Designing an antibody Fv against a bacterial LysR-type helix-turn-helix protein

The target is a bacterial protein annotated as containing a LysR-type helix-turn-helix domain, and the sequence here may be only one domain of it. The site lies mainly along a helical stretch near the C-terminus, with glutamates and glutamines at one end and alanines, leucines and arginine toward the other. All structures and binding effects below are model predictions, and experiments could tell a different story.

Target sequence: MEGLEIHCKVWLEREGKVVFGRGRLELLKGIQEYGSLAETARHLGMSYRAAWGRLKSSEDRLGLKLVEKVAGRGRGQRLNLTPLSQKLLQAFEELEQELTALLAARKARFDQHLDSLNNPIC

Starting Fv: VH: EVQLQQSGAELVRAGSSVKMSCKASGYTSTSYTINWVKQRPGQGLEWIGYINIKYGWTKYNEKFKGKTTLTVDKSSSTAYMQLRSLTSEDSAVYFCARLDLSSPTLALDYWGQGTTLTVSS VL: DIQMTQTTSSLSASLGDRVTISCRASQDIIEFLNWYQQKPDGTVKLLIYYASKLHSGVPSRFSGSGSGTDYSLTISNLEQEDIATYFCQQSYLYPWTFGGGTKLEIK

This is the structural model for those sequences.
């Protein structure tokens, strides 16, 4: 099938509840870049309350902190990622890269199934 | 065109440290890692580790974890590798190579020219 | 660590020949296997990724195959510019590891 691409979504669950996934990953990346949950939420097009709720739910379900307040330079406090967050981001990015590579490489097998659907009996 | 330009050959004394560079050009994205690879004369290739150019995340081959430090200057798209406590076993050619995170290849698609390190007694 | 073995360390062939270079992994690497060419001047280039996918700009006389633990690189219609050492490398698990290399010489 020309132009089709296979994509996937992956997330971590504990006891049937989402703990971490692409959305939380984007929150943590933003906090690392901007140092602020409010600024991150703005860039992601979500409310501060929604961003806070997602971050807090992941922390609660993991039982571990993902961000920490650090005395900021200049005007107030900055948010930094904890060592756990850094490792989680790195591990999750590696997982997604590996899955994406596998799916792209396996597309030929998938296309063979679709070719049988496009091959009518005369 | 993607190019990785590495710093020049180094001749250093045993026990000292050295820092070599790998500058990327011809690619505007920061969505890649720089991987470092060691090649001793007459031997194969050893993967040392990577650094994510955008976020500074590192991963090290355990064999090199006490020997090497990978850093990056994002503003200049330059990755650095420092080797410490040099011995004759560290004499080698060191390559940097790119893993493009926006591509599903999971392979080192562009390599620098290599930096030759010679450690003298 | 996954051990990558290229049992043939050097290989001699004539122009126009078809050459096959083997690589074996110590465990199943699910086709996360790459091939690199190192020219005599030290220049390294990617040839094949994911066991059989040709990297952009690589001549079609290069091909890769294999699965599980056994992989090969084939060069058809050998040319003078193919004088090089060829390395396989697995990208399935960290640390990434390379085969010992196969040096190709043209008679």
């Amino acid at each position: 099938m020309e132009g089709l691409e296979i994509h996937c979504k992956v997330w971590l669950e504990r006891e049937g509840k989402v703990v971490f996934g692409r959305g939380r990953l984007e929150l943590l990346k933003g906090i690392q870049e901007y140092g602020s949950l409010a600024e991150t939420a703005r860039h992601l097009g979500m409310s501060y309350r929604a961003a806070w709720g997602r971050l807090k739910s992941s922390e609660d379900r993991l039982g571990l902190k993902l961000v920490e307040k650090v005395a900021g330079r200049g005007r107030g406090q900055r948010l930094n990622l904890t060592p756990l967050s850094q490792k989680l981001l790195q591990a999750f990015e590696e997982l997604e890269q590996e899955l994406t590579a596998l799916l792209a490489a396996r597309k030929a097998r998938f296309d063979q199934h679709l070719d049988s659907l496009n091959n009518p009996i005369c | 065109e993607v190019q990785l330009q590495q710093s020049g050959a180094e001749l250093v004394r045993a026990g000292s440290s050295v820092k070599m560079s790998c500058k990327a050009s011809g690619y505007t994205s920061t969505s890649y890692t720089i991987n470092w690879v060691k090649q001793r004369p007459g031997q194969g290739l050893e993967w040392i580790g990577y650094i994510n150019i955008k976020y500074g995340w590192t991963k090290y081959n355990e064999k090199f974890k006490g020997k090497t430090t990978l850093t990056v200057d994002k503003s200049s798209s330059t990755a650095y590798m420092q080797l410490r406590s040099l011995t004759s076993e560290d004499s080698a050619v060191y390559f940097c190579a790119r893993l493009d995170l926006s591509s599903p290849t999971l392979a080192l698609d562009y390599w620098g020219q290599g930096t030759t390190l010679t450690v003298s007694s | 660590d996954i051990q990558m073995t290229q049992t043939t360390s050097s290989l001699s062939a004539s122009l126009g020949d078809r050459v096959t270079i083997s690589c074996r992994a110590s465990q199943d690497i699910i086709e996360f296997l790459n091939w690199y060419q190192q020219k005599p001047d030290g220049t390294v280039k990617l040839l094949i990724y994911y066991a059989s996918k040709l990297h952009s700009g690589v001549p079609s006389r290069f091909s890769g195959s294999g699965s599980g633990t056994d992989y090969s690189l084939t060069i058809s219609n050998l040319e003078q510019e193919d004088i090089a050492t060829y390395f396989c490398q697995q990208s399935y698990l960290y640390p990434w590891t390379f085969g010992g290399g196969t040096k190709l010489e043209i008679k």

Numbering is sequential along each chain, with no antibody scheme applied. Binder residues are labelled heavy or light, and unlabelled residues belong to the target. At the start, CDR-H2 covers Q86 to E94 and reaches K29, CDR-H3 lies over Q97 to A104, and the light chain meets E94, L102, A105 and R106. Each design is built on the best one so far, which I call the working design.

The first design is heavy L101Y, in CDR-H3, where the leucine only grazes Q97. Scored against the target, this variant shows a predicted loss in affinity. The model finds no reliable binding pose, so there are no new contacts to inspect. Possibly the position has too little room for a ring. The starting sequence stays.

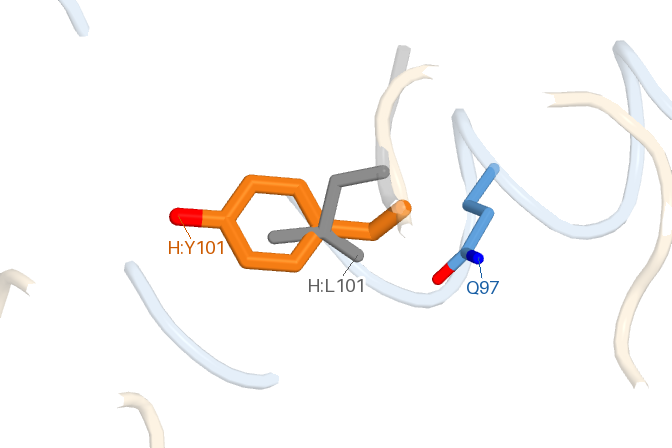
Heavy L101Y beside Q97, with the old side chain gray, the new one orange and target residues blue. In every panel, a dashed line is a polar contact in that particular model; the text follows the consensus of the predictions, so the two can differ.

Next come heavy N52R and light Y92F together. The CDR-H2 asparagine has no consistent target contact, and the CDR-L3 tyrosine just brushes E98. Against the working design, this variant wins on predicted affinity, and both substitutions are carried forward. Heavy R52 lies against E93 and forms a salt bridge with it, despite the like charge of K29 nearby, while light F92 makes no lasting contact. Heavy W57 also trades its contacts with Q86 and E93 for one with Q32. The salt bridge is a plausible cause, but this design cannot separate the two substitutions.

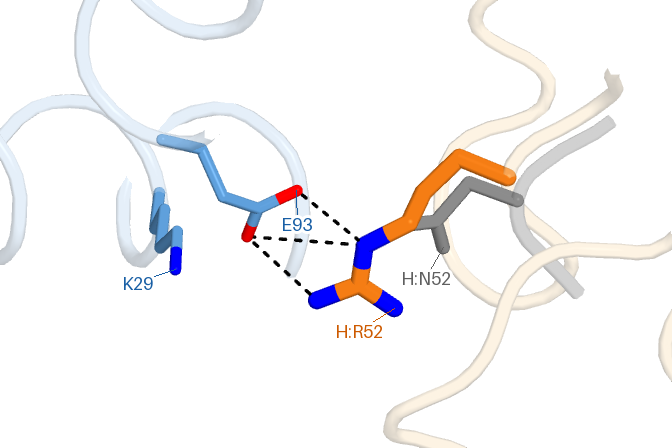
Heavy N52R with K29 and E93.

Light Y50I changes a CDR-L2 tyrosine that rests on A105 and hydrogen bonds to R106. As far as binding the target goes, it is predicted to be beneficial, and it is kept. The isoleucine holds on to A105 and gives up the hydrogen bond. Elsewhere, the backbone of heavy L101 gains a hydrogen bond to Q97, and heavy Y55 and W57 lose contacts with Q32. Alanines leave a helix surface shallow and nonpolar, so a compact aliphatic side chain may let the Fv seat better.

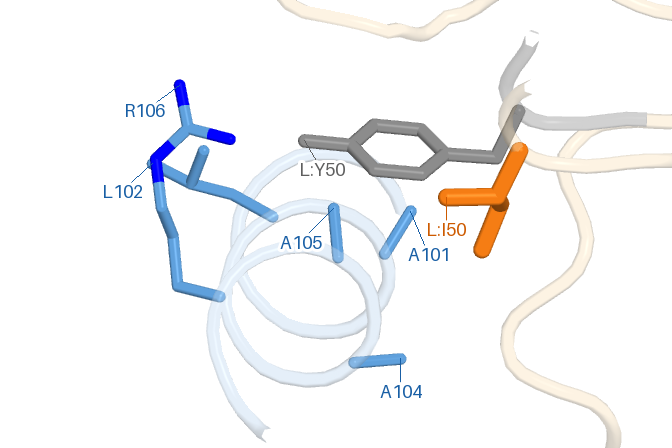
Light Y50I with A101, L102, A104, A105 and R106.

Light I30Q is in CDR-L1, where the isoleucine makes only glancing contact with L102 and R106. Scoring this variant gives essentially no change in predicted affinity. The glutamine merely skims R106, and heavy W57 regains its packing on E93. One marginal contact seems to have replaced another, and the working design is unchanged.

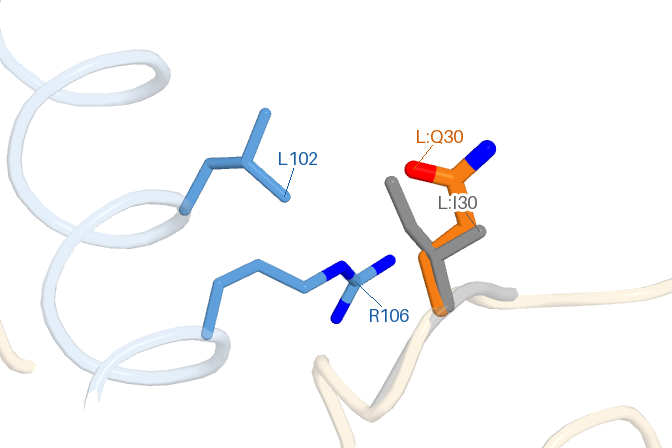
Light I30Q with L102 and R106.

Light Y94R replaces a CDR-L3 tyrosine that by now hardly reaches E94 and E98. Against the working design, it roughly ties on predicted affinity and is not adopted. The arginine packs against E94 and forms salt bridges with both glutamates, but heavy L101 loses its hydrogen bond and packing with Q97. These changes may cancel. Exposed salt bridges can also be worth less than they look, because both charges must shed water to pair.

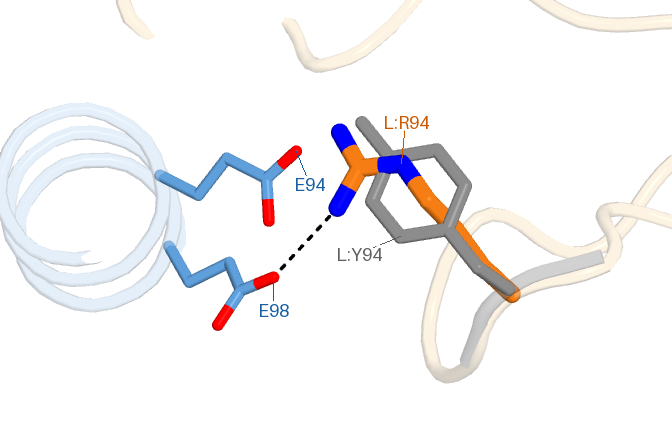
Light Y94R with E94 and E98.

Heavy R52W swaps out the arginine that pairs with E93 and sits close to K29. For binding, the model calls this detrimental, so the arginine stays. Tryptophan packs on E93, as heavy W57 now does, but cannot form a salt bridge, and the one between heavy K54 and E33 disappears too. Charge pairing appears to matter more here than covering surface.

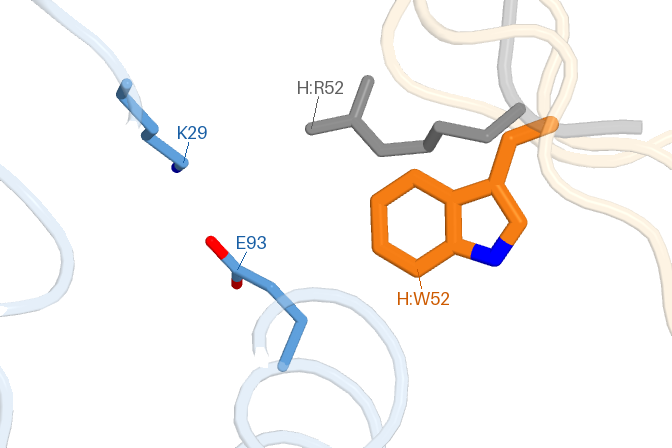
Heavy R52W with K29 and E93.

The next design is heavy W57L/L101H. The CDR-H2 tryptophan hydrogen bonds to Q86 and lies across L89 and Q90, while the leucine packs on Q97 and bonds to it through the backbone. This variant scores a large predicted loss in affinity and is dropped. No dependable pose emerges. Leucine lacks both the broad face and the NH donor of an indole, and histidine again puts a ring at heavy 101. Either could be responsible, or both.

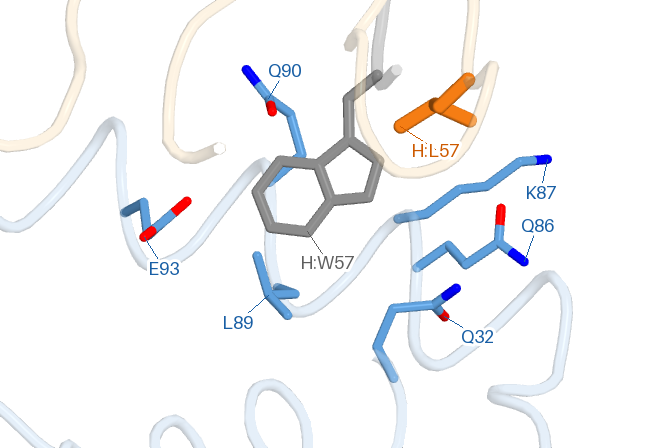
Heavy W57L with target residues including Q86, L89, Q90 and E93.

Heavy R52N puts the original asparagine in place of the arginine paired with E93. Against the working design, it loses on predicted affinity. The asparagine scarcely reaches E93, and although heavy W57 packs there again, that apparently does not compensate. Since light F92 is still present, this isolates the value of heavy R52, which stays. Both neutral alternatives fall short, suggesting that a long, positive side chain is what suits E93.

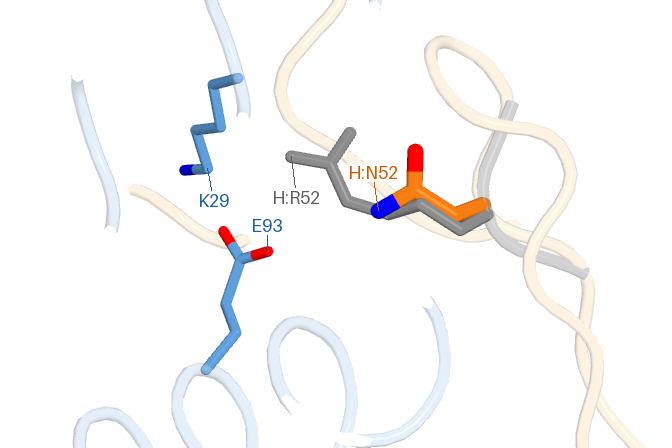
Heavy R52N with K29 and E93.

Heavy P104R is then combined with light F32I/Y94R. The CDR-H3 proline sits on T100 and A104, the CDR-L1 phenylalanine covers A101 and L102, and the tyrosine lightly touches E94 and E98. For binding the target, the combination is predicted to be beneficial, and all three go forward. Heavy R104 keeps the T100 contact and reaches the N-terminal loop, hydrogen bonding to the backbone of I6. Light I32 packs on A101, light R94 bridges E94 and E98, and light I30 now settles against L102 and R106. The interface extends, and this time the salt bridges come without losing Q97, but no single substitution can take the credit.

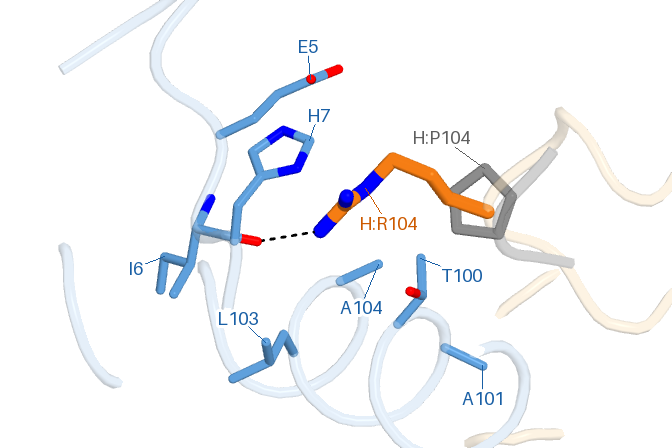
Heavy P104R with target residues including I6, H7, T100 and A104.

Heavy Y50F removes just the hydroxyl from a CDR-H2 tyrosine that hydrogen bonds to Q90 and E94 and packs on E94. The computed result is a large loss in affinity, so the tyrosine is retained. Phenylalanine makes neither hydrogen bond and is left barely in contact with E94. So large an effect from one oxygen suggests that these bonds anchor the interface.

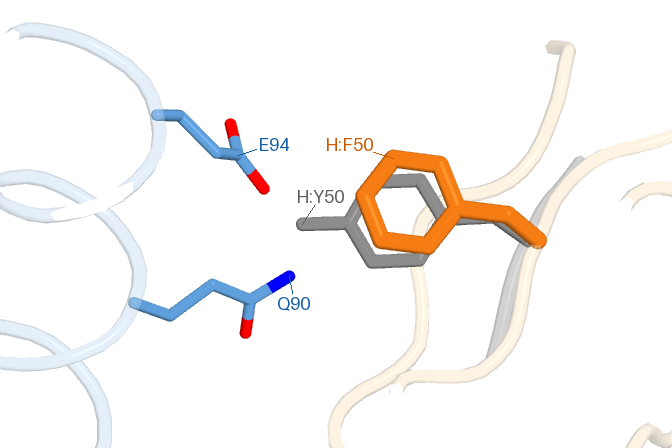
Heavy Y50F with Q90 and E94.

Light I50K changes the isoleucine that now lies over A104 and A105. Against the working design, it loses heavily on predicted affinity and is discarded. The model cannot place this Fv with confidence. A likely explanation is that alanines offer a charged amine no partner, and nearby R106 and R109 may repel it.

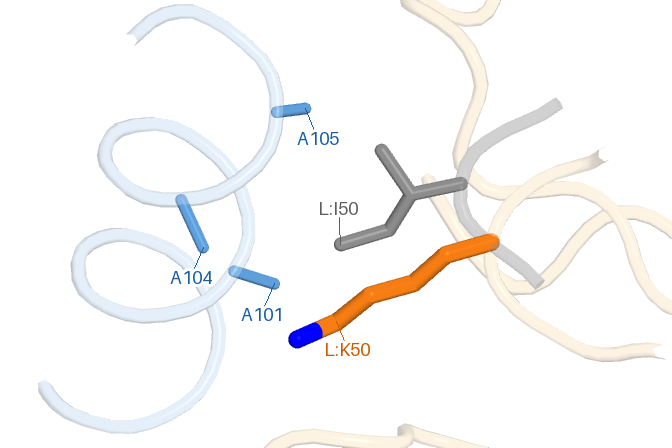
Light I50K with A101, A104 and A105.

Heavy Y50R/K59R with light R94Y changes three residues around E94. The tyrosine bonds to Q90 and E94, the CDR-H2 lysine forms a salt bridge with E94, and the arginine pairs with E94 and E98. As far as binding goes, the set is predicted to be strongly detrimental, and none of it is kept. Heavy R59 preserves its salt bridge, but heavy R50 finds no stable contact, light Y94 only brushes the glutamates, and light I30 slips off R106. Losing the heavy Y50 hydrogen bonds could explain much of this, given the phenylalanine result, though the other substitutions may contribute.

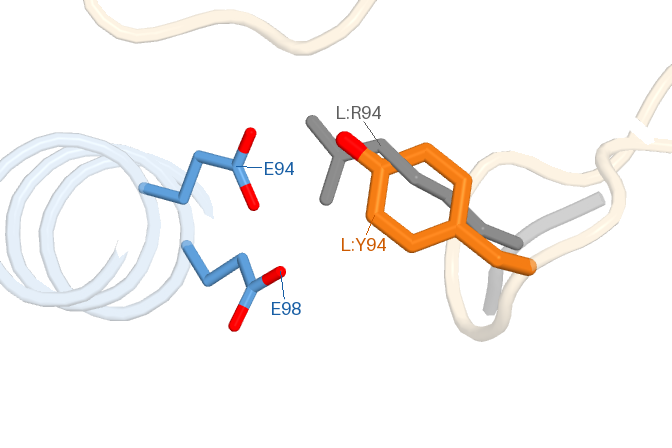
Light R94Y with E94 and E98.

Heavy R104N shortens the side chain that packs on T100 and bonds to the I6 backbone. Scored against the target, it gives a predicted loss in affinity, so the arginine remains. Asparagine still touches T100 but loses the hydrogen bond, probably because it is too short to reach the loop.

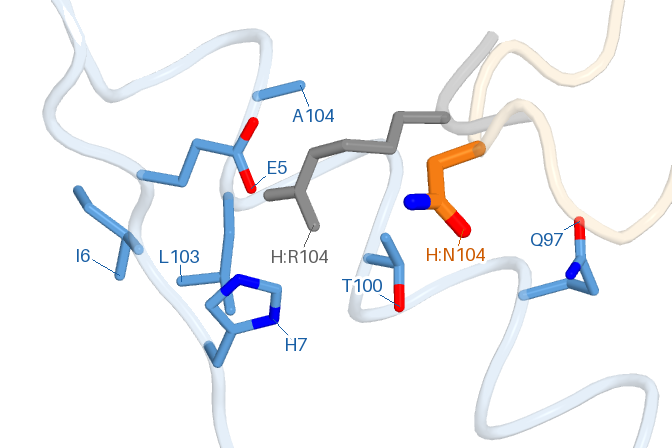
Heavy R104N with target residues including I6, H7 and T100.

Light I30Q comes up again, now with the isoleucine packed against L102 and R106. Against the working design, it wins on predicted affinity and is adopted. The glutamine gives up that packing and hydrogen bonds to R106. The same substitution was neutral earlier, so its surroundings matter. Perhaps the smaller neighbour at light 32 lets CDR-L1 approach closely enough for the bond, though that change did not arrive alone.

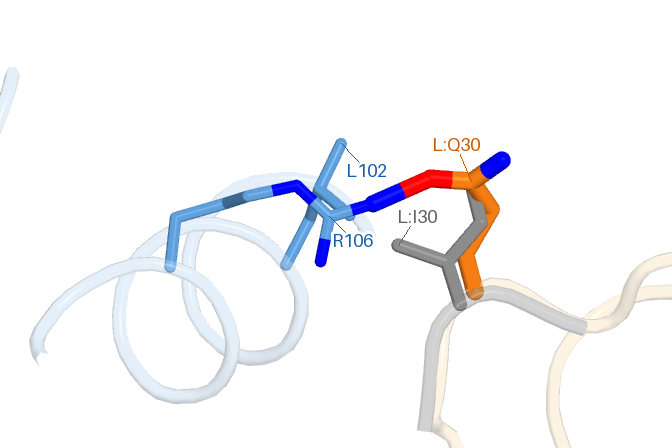
Light I30Q with L102 and R106.

Heavy Y50F/L106G alters the tyrosine bonded to Q90 and E94 along with a CDR-H3 leucine that packs across Q97, E98 and A101. For binding, the pair is computed to be strongly detrimental and is not kept. The phenylalanine packs on E94 without hydrogen bonds, the glycine hardly touches Q97, and light Q30 adds some packing on R106. Heavy Y50F already carried a large penalty alone, so the cost of removing the leucine is unclear.

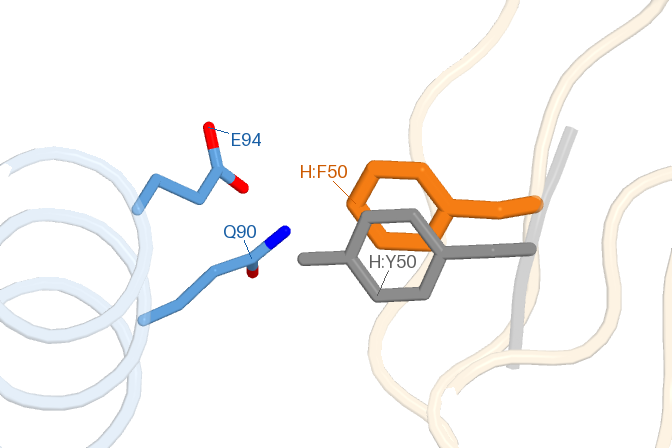
Heavy Y50F with Q90 and E94.

The best design overall carries heavy N52R/P104R and light I30Q/F32I/Y50I/Y92F/Y94R. It is predicted to bind far better than the starting Fv, and its modelled interface is confident.

Final Fv: VH: EVQLQQSGAELVRAGSSVKMSCKASGYTSTSYTINWVKQRPGQGLEWIGYIRIKYGWTKYNEKFKGKTTLTVDKSSSTAYMQLRSLTSEDSAVYFCARLDLSSRTLALDYWGQGTTLTVSS VL: DIQMTQTTSSLSASLGDRVTISCRASQDIQEILNWYQQKPDGTVKLLIYIASKLHSGVPSRFSGSGSGTDYSLTISNLEQEDIATYFCQQSFLRPWTFGGGTKLEIK

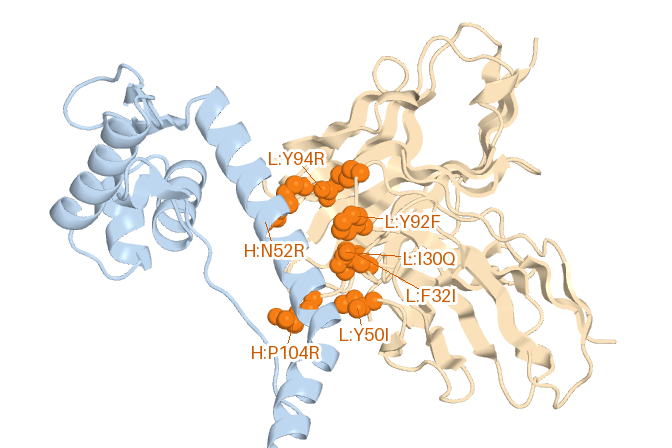
The whole final complex, with the target pale blue, the binder pale orange and side chains that differ from the start as orange spheres.

At the polar end of the site, the predictions favor tyrosine at heavy 50, with its hydroxyl bonded to Q90 and E94, and arginine at heavy 52 for E93. Heavy K54, heavy K59 and light R94 add salt bridges to E33, E94 and E98, although light R94 showed no predicted gain alone. Heavy W57 covers L89 and Q90, and heavy L106 spans Q97 to A101, but neither was tested singly.

Farther along, the predictions favor leucine at heavy 101 beside Q97 and a compact hydrophobe at light 50 over A104 and A105, with light I32 resting on A101. At the edges they favor a long hydrogen-bond donor at heavy 104 to reach I6 and H7, and, in the final context, glutamine at light 30 joining light E31 at R106. They argue against removing the heavy Y50 hydroxyl, putting a ring at heavy 101, using asparagine at heavy 52 or 104 or tryptophan at heavy 52, and placing a positive charge over the alanine patch.